# Antibody substitutions at a helical site on a bacterial immunity protein

A histidine, flanked in sequence by a leucine and an arginine, marks a largely helical site on an immunity protein from the Klebsiella/Raoultella group. This protein was the target for a series of antibody Fv designs. All structures and outcomes were computed rather than measured, so every effect on binding should be read as a prediction.

Target sequence: MSDIELERFKTMLREESIDDLLTALAYKMPLHRLDPLIIRGRTEHITNSELIESFDRLYKAGILMTGENGQVVKGPKWVEPEFVKTEKYFPHPR

Starting design: VH: QVQLQQSGAELMKPGASVKISCKATGYKLSLYFIAWVKQRPGHGLEWIGEIFPRYGIMNYNEKFKGKATFTADTSSNTAYMQLSSLTSEDSAVYYCARSWAAEHDFEYWGQGTTLTVSS VL: DIQMTQTTSSLSASLGDRVTISCRASQDESSKLNWYQQKPDGTVKLLIYYNNKLASGVPSRFSGSGSGTDYSLTISNLEQEDIATYFCQQLSYDDITFGGGTKLEIK

Computed backbone of the complex, before any changes:
Amino acid sequence: MSDIELERFKTMLREESIDDLLTALAYKMPLHRLDPLIIRGRTEHITNSELIESFDRLYKAGILMTGENGQVVKGPKWVEPEFVKTEKYFPHPR
Amino acid sequence: QVQLQQSGAELMKPGASVKISCKATGYKLSLYFIAWVKQRPGHGLEWIGEIFPRYGIMNYNEKFKGKATFTADTSSNTAYMQLSSLTSEDSAVYYCARSWAAEHDFEYWGQGTTLTVSS
Amino acid sequence: DIQMTQTTSSLSASLGDRVTISCRASQDESSKLNWYQQKPDGTVKLLIYYNNKLASGVPSRFSGSGSGTDYSLTISNLEQEDIATYFCQQLSYDDITFGGGTKLEIK
């Protein structure tokens, strides 16, 4: 990962809401890999309780759900977060 | 007072399956991750994986996928780990442990369950 | 793919001594390091979390230090109850990894 890409990734982790980060990332990687990244990437103190409460909100809203093998998957009300739709941090060539 | 009480020692033959229980008292099992850890003499401690019972979220160490299966029964406040297709390499002491949130600080441990697999 | 090495597998000391147990990570990818005590009967408890923070109910004669790849657990004023095996544990991006353990015996 280039220095520019790394800095964009850190900025994303720092600036976006925990709910939006989990919506974008939690179905792609297990929590034990994601949790250290989120905690390490933010300048504001967040707690693991806040992380779990975000999961609770997203599960209750139907945005995330648990698949057959215990993995986190997109729920029926999953909606791509705005920062992903606009390619705010990682522009995609067209 | 938080306690994790595990099921007793098991003596098993190769090829069998075994299910180890971890009963929580002093808190609701559904509200915390339960991790499973393997200890063999000379091999230290290995994290097998974890379950978050409220939503059935499970994370496995790649080395144990296909070997270990986690379940939980929130009505009995008990977590379970099943080990399948047992070999002598599965002979170990197995622990359950509760972590504080998702930080994987294992503050409470069960007493351990000894599994012996011999032919 | 991080490995945790405790180069000293066994250590013998006298009551009242100050002992240091070392733990080395193969790479500086860890965000935190924990220490656990396993008594001879198999009982395990958390001693130190996040490199140097004392867990609840742990005597102040235990302390943690270090950063990057090199970490230490120090036990001052060694007591009989400190006979145990001590494990470091690191949370890394790849997985949760424990050291091989250091068995402490008292002469």
């Amino acid at each position: 990962m280039s220095d520019i890409e790394l800095e964009r990734f850190k900025t994303m982790l720092r600036e976006e809401s925990i709910d939006d980060l989990l919506t974008a990332l939690a179905y792609k990687m297990p929590l034990h890999r994601l949790d250290p990244l989120i905690i390490r990437g933010r300048t504001e103190h967040i707690t693991n309780s806040e992380l779990i409460e975000s999961f609770d909100r997203l599960y209750k809203a139907g945005i995330l759900m648990t698949g057959e093998n215990g993995q986190v998957v997109k729920g029926p009300k999953w909606v791509e977060p705005e920062f992903v739709k606009t390619e705010k941090y990682f522009p995609h060539p067209r | 007072q938080v306690q994790l009480q595990q099921s007793g020692a098991e003596l098993m033959k190769p090829g069998a399956s075994v299910k180890i229980s971890c009963k929580a008292t002093g808190y609701k099992l559904s509200l915390y991750f339960i991790a499973w850890v393997k200890q063999r003499p000379g091999h230290g401690l290995e994290w097998i994986g974890e379950i978050f019972p409220r939503y059935g979220i499970m994370n496995y160490n790649e080395k144990f996928k296909g070997k270990a299966t986690f379940t939980a029964d929130t009505s009995s406040n008990t977590a379970y780990m099943q080990l399948s297709s047992l070999t002598s390499e599965d002979s170990a002491v197995y622990y359950c442990a509760r972590s504080w949130a998702a930080e994987h600080d294992f503050e409470y441990w069960g007493q351990g369950t000894t599994l012996t697999v011999s032919s | 793919d991080i490995q945790m090495t405790q180069t000293t597998s066994s250590l013998s000391a006298s009551l009242g001594d100050r002992v240091t147990i070392s733990c080395r990570a193969s790479q500086d990818e860890s965000s935190k390091l924990n220490w656990y005590q396993q008594k001879p009967d198999g009982t395990v408890k958390l001693l130190i979390y996040y490199n140097n923070k004392l867990a609840s109910g742990v005597p102040s004669r235990f302390s943690g230090s270090g950063s990057g790849t090199d970490y230490s657990l120090t036990i001052s004023n060694l007591e009989q109850e400190d006979i145990a095996t001590y494990f470091c544990q690191q949370l890394s991006y790849d997985d949760i990894t424990f050291g091989g353990g250091t068995k402490l015996e008292i002469k």

Residues were numbered sequentially along each chain, without an antibody numbering scheme. In the starting model, the histidine, target His32, lay against heavy-chain Trp47 and His104. Heavy-chain CDR-H2 spanned target Ile52, Asp56, Tyr59 and nearby strands, while light-chain CDR-L3 rested on target Pro36 and Leu37. Each design was made from, and compared with, the best design so far, and its substitutions were carried forward only if it ranked higher.

## 1. Heavy-chain p.Phe33Leu and p.Arg54Ile

Heavy-chain Phe33 in CDR-H1 had rested on target Leu31, while Arg54 in CDR-H2 had formed a salt bridge with target Asp56, close to the like-charged Lys60. With both replaced, the design ranked lower. It could not be placed reliably on the target, so loss of the salt bridge was only a possible explanation.

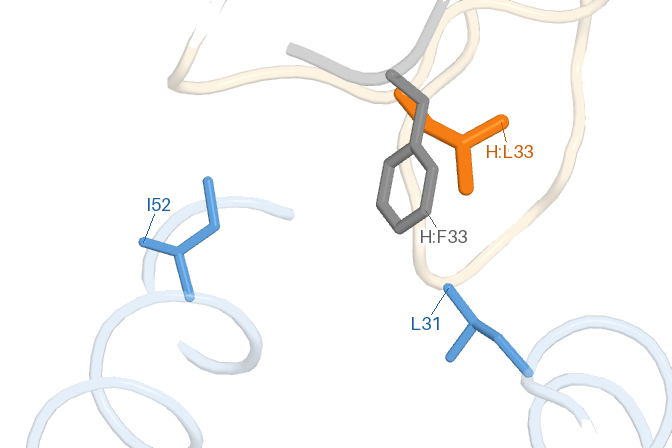
Heavy-chain p.Phe33Leu is shown with the old side chain in gray, the new one in orange, and target Leu31 and Ile52 in blue. These views use one predicted model apiece and draw its polar contacts as dashes; the text counts only contacts that most of the models share.

## 2. Heavy-chain p.Tyr55His

In CDR-H2, heavy-chain Tyr55 had lain against target Asp56 and Tyr59, with a hydrogen bond to Asp56 and a backbone hydrogen bond to Thr66. Histidine improved predicted binding and was carried forward. It preserved these contacts, while heavy-chain Ala101 and Glu103 gained backbone hydrogen bonds to target Asn48 and Asp35, respectively. The smaller polar ring may have let the Fv settle more closely.

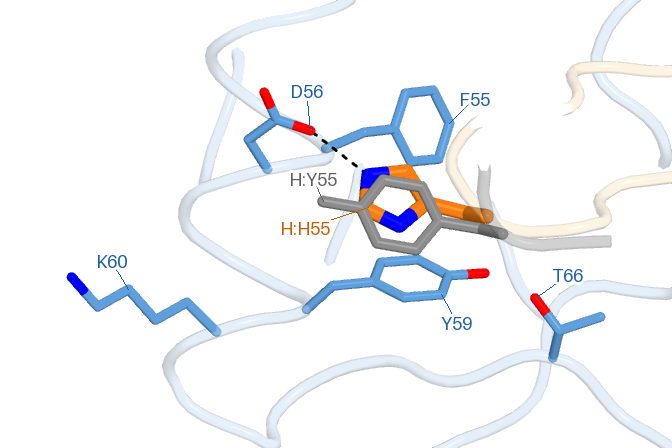
Heavy-chain p.Tyr55His is shown with target Asp56, Tyr59 and Thr66.

## 3. Light-chain p.Lys32Phe

Light-chain Lys32 in CDR-L1 had only grazed target Ile39. The predicted effect of phenylalanine was negative. The ring packed against target Ile39 and Arg40, but heavy-chain Ile57, Glu103 and His104 lost their respective contacts with target Tyr59, Asp35 and Leu31. In this setting, those losses apparently outweighed both the packing and new backbone hydrogen bonds elsewhere.

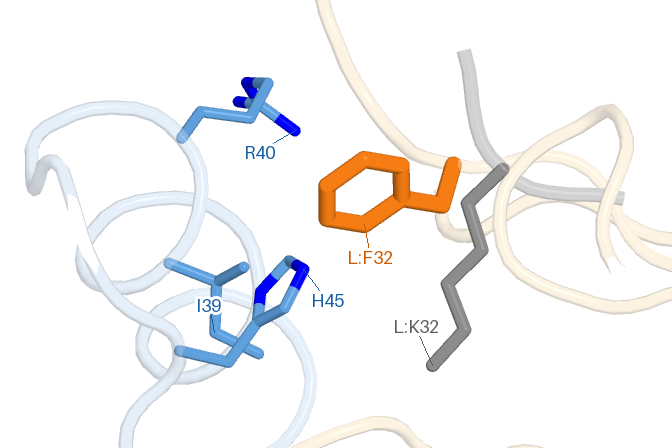
Light-chain p.Lys32Phe appears beside target Ile39, Arg40 and His45.

## 4. Light-chain p.Lys32Phe and p.Asp94Glu

The same replacement of light-chain Lys32, near target Ile39, was paired with a longer acid at light-chain Asp94, which had brushed target Arg33. This design was a poorer predicted binder. The phenylalanine met target Arg40, but the glutamate remained peripheral and seemingly did not offset the same heavy-chain losses.

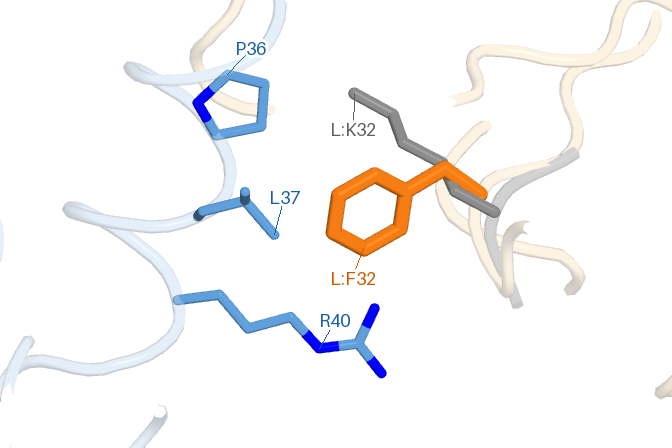
Light-chain p.Lys32Phe is shown near target Pro36, Leu37 and Arg40, with the old binder superimposed on the new pose.

## 5. Heavy-chain p.Ala101Leu and p.Glu107Asp

In CDR-H3, heavy-chain Ala101 had made a backbone hydrogen bond to target Asn48, whereas Glu107 had no persistent contact. Predicted binding was essentially unchanged, and neither substitution was kept. The leucine retained the bond and reached target Leu31 and Leu51, while the aspartate stayed unengaged. The contacts did not clearly explain why this added hydrophobic packing brought no benefit.

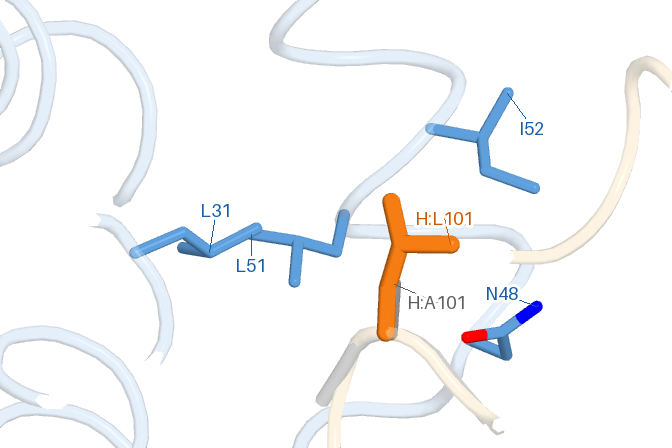
Heavy-chain p.Ala101Leu is drawn with target Leu31, Asn48, Leu51 and Ile52.

## 6. Heavy-chain p.Ala102Thr and light-chain p.Asp94Glu

Heavy-chain Ala102 had packed against target Leu51, and light-chain Asp94 had skimmed target Arg33. The pair of substitutions reduced predicted binding. Threonine added packing and hydrogen bonds around target Asp35 and Ile46, and glutamate made a backbone hydrogen bond to target His32. Heavy-chain contacts with target Pro30, Leu31 and Tyr59 were lost, however, suggesting that local gains came at the expense of overall fit.

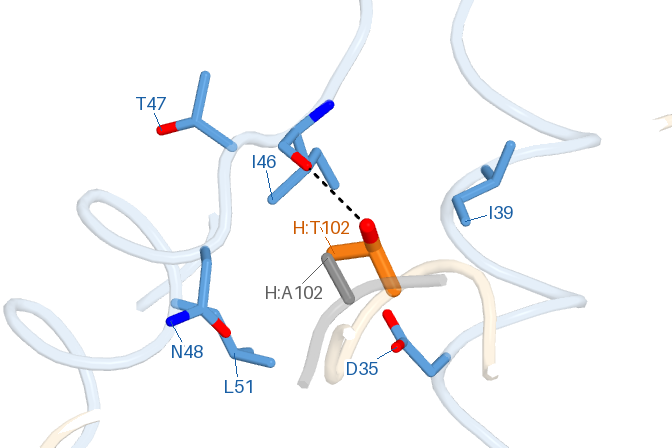
Heavy-chain p.Ala102Thr appears among target Asp35, Ile39, Ile46 and Leu51.

## 7. Heavy-chain p.Glu103Asp and light-chain p.Ser92Phe

Heavy-chain Glu103 had hydrogen-bonded to target His45 and, through a backbone interaction, Asp35; light-chain Ser92 had grazed target His32 and Pro36. The design ranked lower. Neither new residue held a steady contact, and heavy-chain His104 lost its hydrogen bond to target Asp35. Aspartate, one methylene shorter, may have been unable to reach glutamate's partners.

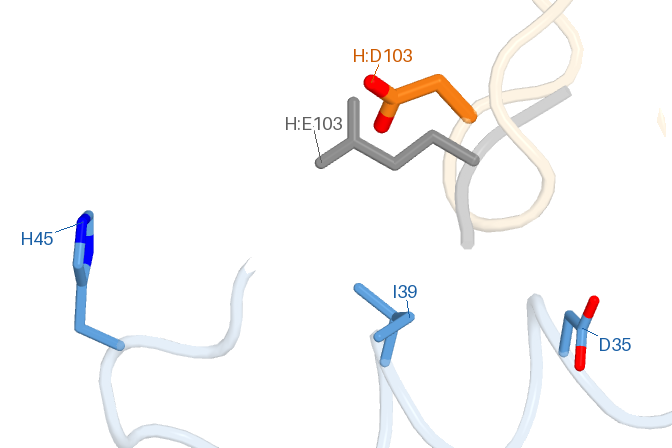
Heavy-chain p.Glu103Asp is shown with target Asp35, Ile39 and His45.

## 8. Light-chain p.Leu91Tyr

Light-chain Leu91 in CDR-L3 had rested on target Pro36. Tyrosine gave a poorer predicted binder. The proline contact survived, but heavy-chain Asn59 shifted from target Pro30 to Leu31 and His32, and CDR-H3 lost backbone hydrogen bonds to target Asn48 and Asp35. The bulkier ring probably disturbed the seating of the heavy chain.

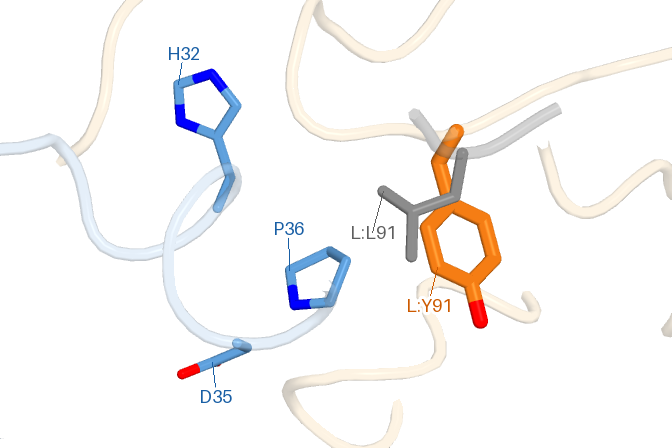
Light-chain p.Leu91Tyr appears beside target His32, Asp35 and Pro36.

## 9. Heavy-chain p.Tyr32Met and light-chain p.Tyr93Phe

Heavy-chain Tyr32 had lightly touched target Asn48, and light-chain Tyr93 had covered target Leu37. Replacing both had a negative predicted effect. Methionine found no steady partner, while phenylalanine met target Leu37 and Arg40 and made a backbone hydrogen bond to Arg33. Lost CDR-H3 hydrogen bonds to target Asp35 may have mattered, though neither substitution could be singled out.

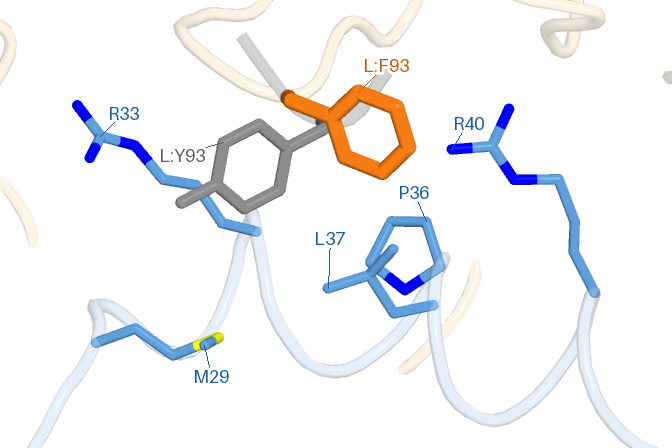
Light-chain p.Tyr93Phe is drawn with target Arg33, Pro36, Leu37 and Arg40.

## 10. Heavy-chain p.Leu31Ile and p.Ile57Lys

Heavy-chain Leu31 had brushed target Asn48 and Ile52, while heavy-chain Ile57 had nestled against target Phe55, Tyr59 and Val72. Predicted binding was greatly reduced, and no reliable model of the complex emerged. The cost of burying a charged lysine in a hydrophobic patch was the likeliest cause, although that substitution was not tested alone.

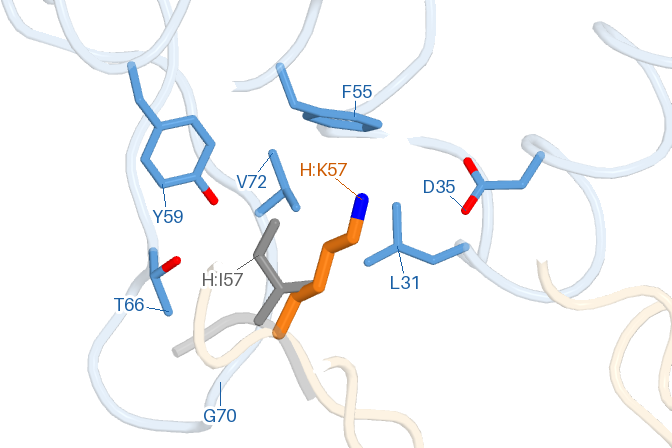
Heavy-chain p.Ile57Lys is shown with target Leu31, Phe55, Tyr59 and Val72.

## 11. Heavy-chain p.Glu103Asp with light-chain p.Leu91Tyr and p.Ser92Phe

Heavy-chain Glu103 had engaged target Asp35 and His45, light-chain Leu91 had covered target Pro36, and light-chain Ser92 had skimmed target His32 and Pro36. The combination ranked far lower. Aspartate bonded to target Asn48 instead, tyrosine bonded to the backbone of target His32 and Arg33, and phenylalanine stayed unengaged. Heavy-chain His104 lost contacts with target Leu31 and Asp35, and the disturbances of designs 7 and 8 may have compounded.

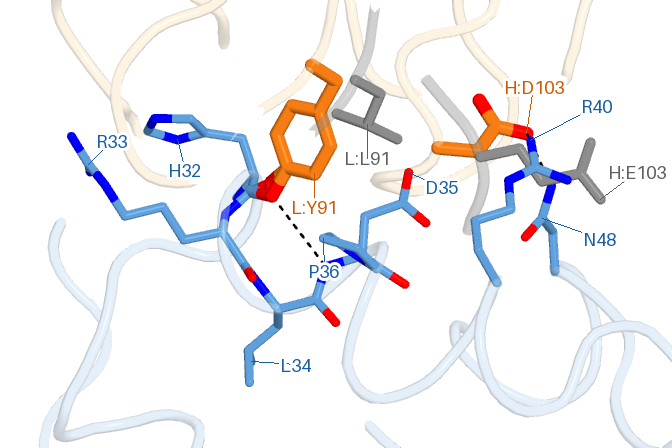
Light-chain p.Leu91Tyr and heavy-chain p.Glu103Asp appear with target His32, Arg33, Asp35, Pro36 and Asn48.

## 12. Light-chain p.Lys32Arg and p.Tyr50His

Light-chain Tyr50 in CDR-L2 had packed against target Ile39, which light-chain Lys32 only just reached. The predicted effect was negative. Histidine made no lasting contact, and arginine lay against target Arg40. Lost aromatic packing and repulsion between positive charges could both have contributed.

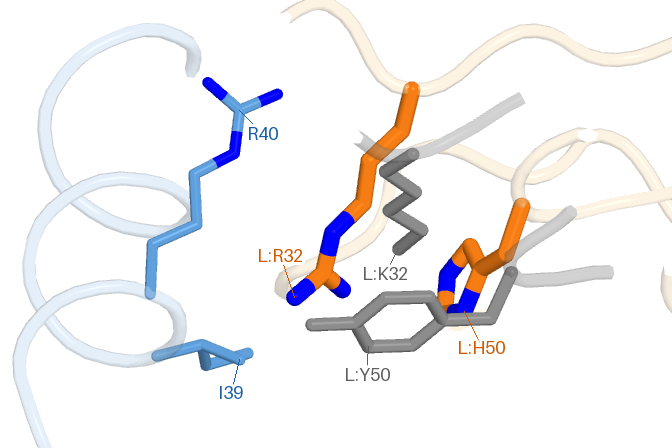
Light-chain p.Lys32Arg and p.Tyr50His are shown near target Ile39 and Arg40.

## 13. Heavy-chain p.Ala101Leu and light-chain p.Tyr93Gly

Heavy-chain Ala101 had held its backbone hydrogen bond to target Asn48, and light-chain Tyr93 had lain on target Leu37. The result was a better predicted binder and became the best design so far. Leucine again reached target Leu31 and Leu51, glycine formed a backbone hydrogen bond to target His32, and the heavy chain gained packing on target Ile52. Since leucine had brought no gain in design 5, a smaller, more flexible CDR-L3 may have helped.

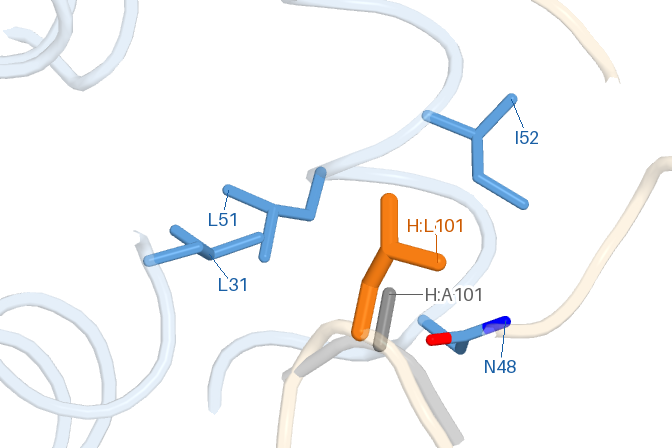
Heavy-chain p.Ala101Leu appears among target Leu31, Asn48, Leu51 and Ile52.

## 14. Heavy-chain p.Trp100Val and light-chain p.Lys32Phe

Heavy-chain Trp100 had leaned on target Asn48, and light-chain Lys32 by now lay against target Pro36. Predicted binding improved, and both substitutions were kept. Valine preserved the asparagine contact, phenylalanine covered target Pro36, Leu37 and Arg40, and heavy-chain Leu101 moved from target Leu31 to Ile52 and Phe55. The contrast with designs 3 and 4 suggested that the ring needed room, perhaps freed by removing light-chain Tyr93 or heavy-chain Trp100.

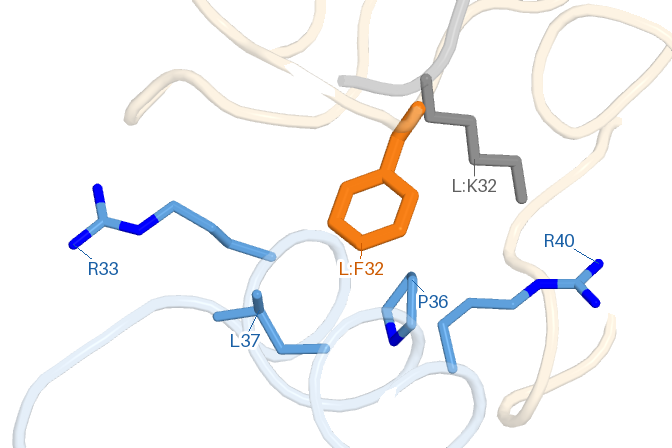
Light-chain p.Lys32Phe is drawn with target Arg33, Pro36, Leu37 and Arg40.

## 15. Heavy-chain p.Phe33Leu

Heavy-chain Phe33, still resting on target Leu31, was now replaced alone. The design ranked about the same, so phenylalanine stayed. Leucine scarcely reached the target, suggesting that this contact contributed little. That pointed to heavy-chain p.Arg54Ile as the liability in design 1, although the background had since changed.

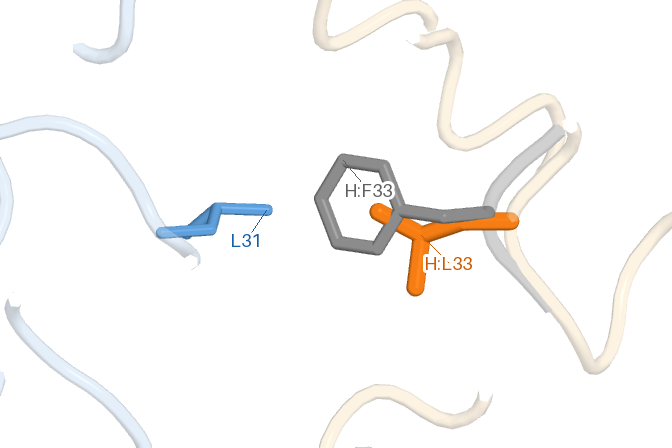
Heavy-chain p.Phe33Leu is shown beside target Leu31.

## 16. Heavy-chain p.Leu31Asp and p.Ala102Thr with light-chain p.Ser92Phe

Heavy-chain Leu31 had touched target Ile52, heavy-chain Ala102 had met target Ile39 and formed a backbone hydrogen bond to Asn48, and light-chain Ser92 had grazed target Arg33. The predicted effect was positive, and all three substitutions were retained.

Aspartate kept the isoleucine contact and added a backbone hydrogen bond to target Asn48, while threonine packed against target Ile39 and Asn48. Phenylalanine lay against target Arg33, with a backbone hydrogen bond to it. Aromatic rings pair well with arginine, but no substitution was isolated here. The threonine and phenylalanine had both appeared in lower-ranking designs, so any benefit from them probably depended on their surroundings.

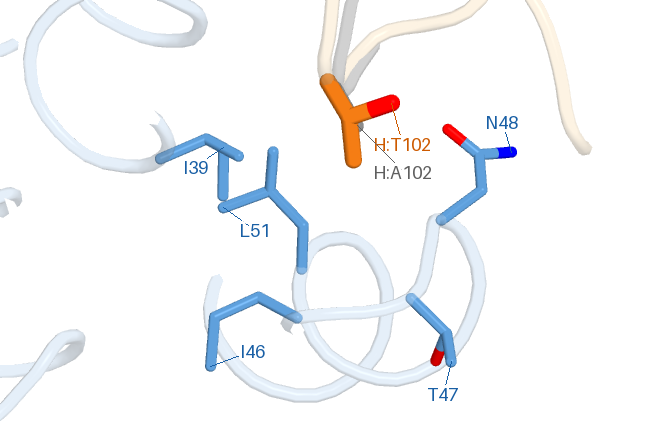
Heavy-chain p.Ala102Thr appears with target Ile39, Ile46, Asn48 and Leu51.

## 17. Light-chain p.Leu91Ile

Light-chain Leu91 now made only glancing contact with target His32 and Arg33. Isoleucine left predicted binding about unchanged and was not kept. It brushed the same residues plus target Pro36 and Arg40, consistent with a position that tolerated an aliphatic side chain of equal size.

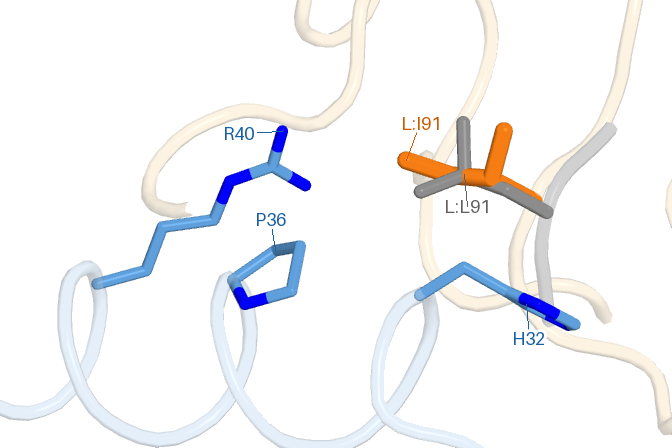
Light-chain p.Leu91Ile is drawn near target His32, Pro36 and Arg40.

## 18. Heavy-chain p.Phe33Trp

Heavy-chain Phe33, lying on target Leu31, was enlarged to tryptophan. The predicted effect was roughly neutral, and the substitution was dropped. The indole kept that contact, and heavy-chain Glu50 gained a hydrogen bond to target His32. Together with design 15, this suggested little size preference among the hydrophobic residues tried.

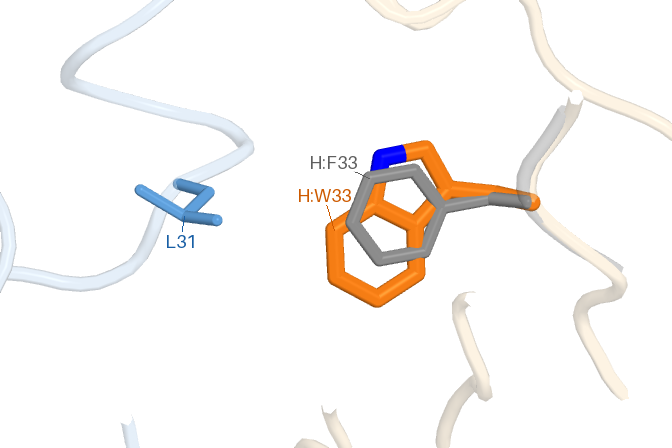
Heavy-chain p.Phe33Trp is shown beside target Leu31.

## The final design and the target's preferences

Design 16 was the best overall and ranked far higher than the start. It carried heavy-chain p.Leu31Asp, p.Tyr55His, p.Trp100Val, p.Ala101Leu and p.Ala102Thr, with light-chain p.Lys32Phe, p.Ser92Phe and p.Tyr93Gly. Its interface was predicted with confidence.

Final design: VH: QVQLQQSGAELMKPGASVKISCKATGYKLSDYFIAWVKQRPGHGLEWIGEIFPRHGIMNYNEKFKGKATFTADTSSNTAYMQLSSLTSEDSAVYYCARSVLTEHDFEYWGQGTTLTVSS VL: DIQMTQTTSSLSASLGDRVTISCRASQDESSFLNWYQQKPDGTVKLLIYYNNKLASGVPSRFSGSGSGTDYSLTISNLEQEDIATYFCQQLFGDDITFGGGTKLEIK

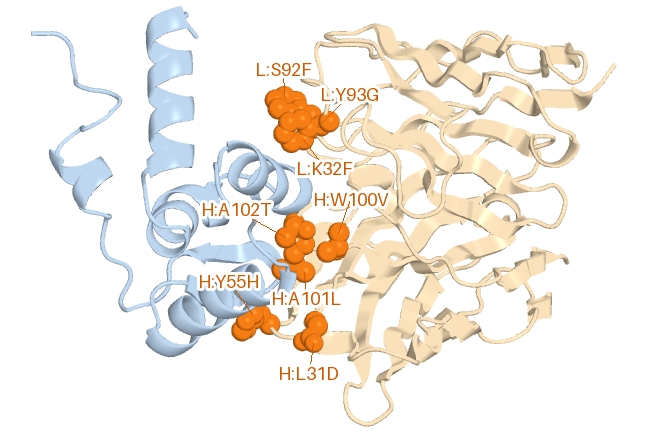
The final complex is shown with the target in pale blue, the binder in pale orange, and side chains that differ from the start as orange spheres.

In heavy-chain CDR-H2, the predictions favored arginine at 54 and histidine at 55 as polar partners for target Asp56; the histidine was the only improvement isolated by a single substitution. Hydrophobic heavy-chain Ile57 covered target Leu31, Tyr59 and Val72, and heavy-chain Met58 paired backbone to backbone with target Gly70. Around target Asn48, the favored combination was heavy-chain Asp31, Val100, Leu101 and Thr102, with the leucine reaching target Leu51 and Phe55. Heavy-chain Glu103 formed a salt bridge with target Arg40, and heavy-chain His104 lay against target His32.

On the light chain, the predictions favored aromatic rings at 32 and 92 along the target helix bearing Arg33, Pro36 and Leu37, but only in combinations that included glycine at 93. Light-chain Asp94 supplied a salt bridge to target Arg33, and light-chain position 91 was better served by an aliphatic residue than by tyrosine.

The predictions disfavored designs that put a charge at heavy-chain 57, removed heavy-chain Arg54, shortened heavy-chain Glu103, lengthened light-chain Asp94 or set an arginine against target Arg40, although each of these came with other substitutions. Above all, they favored fitting both chains to the site together, since extra contacts in one loop often coincided with losses in another.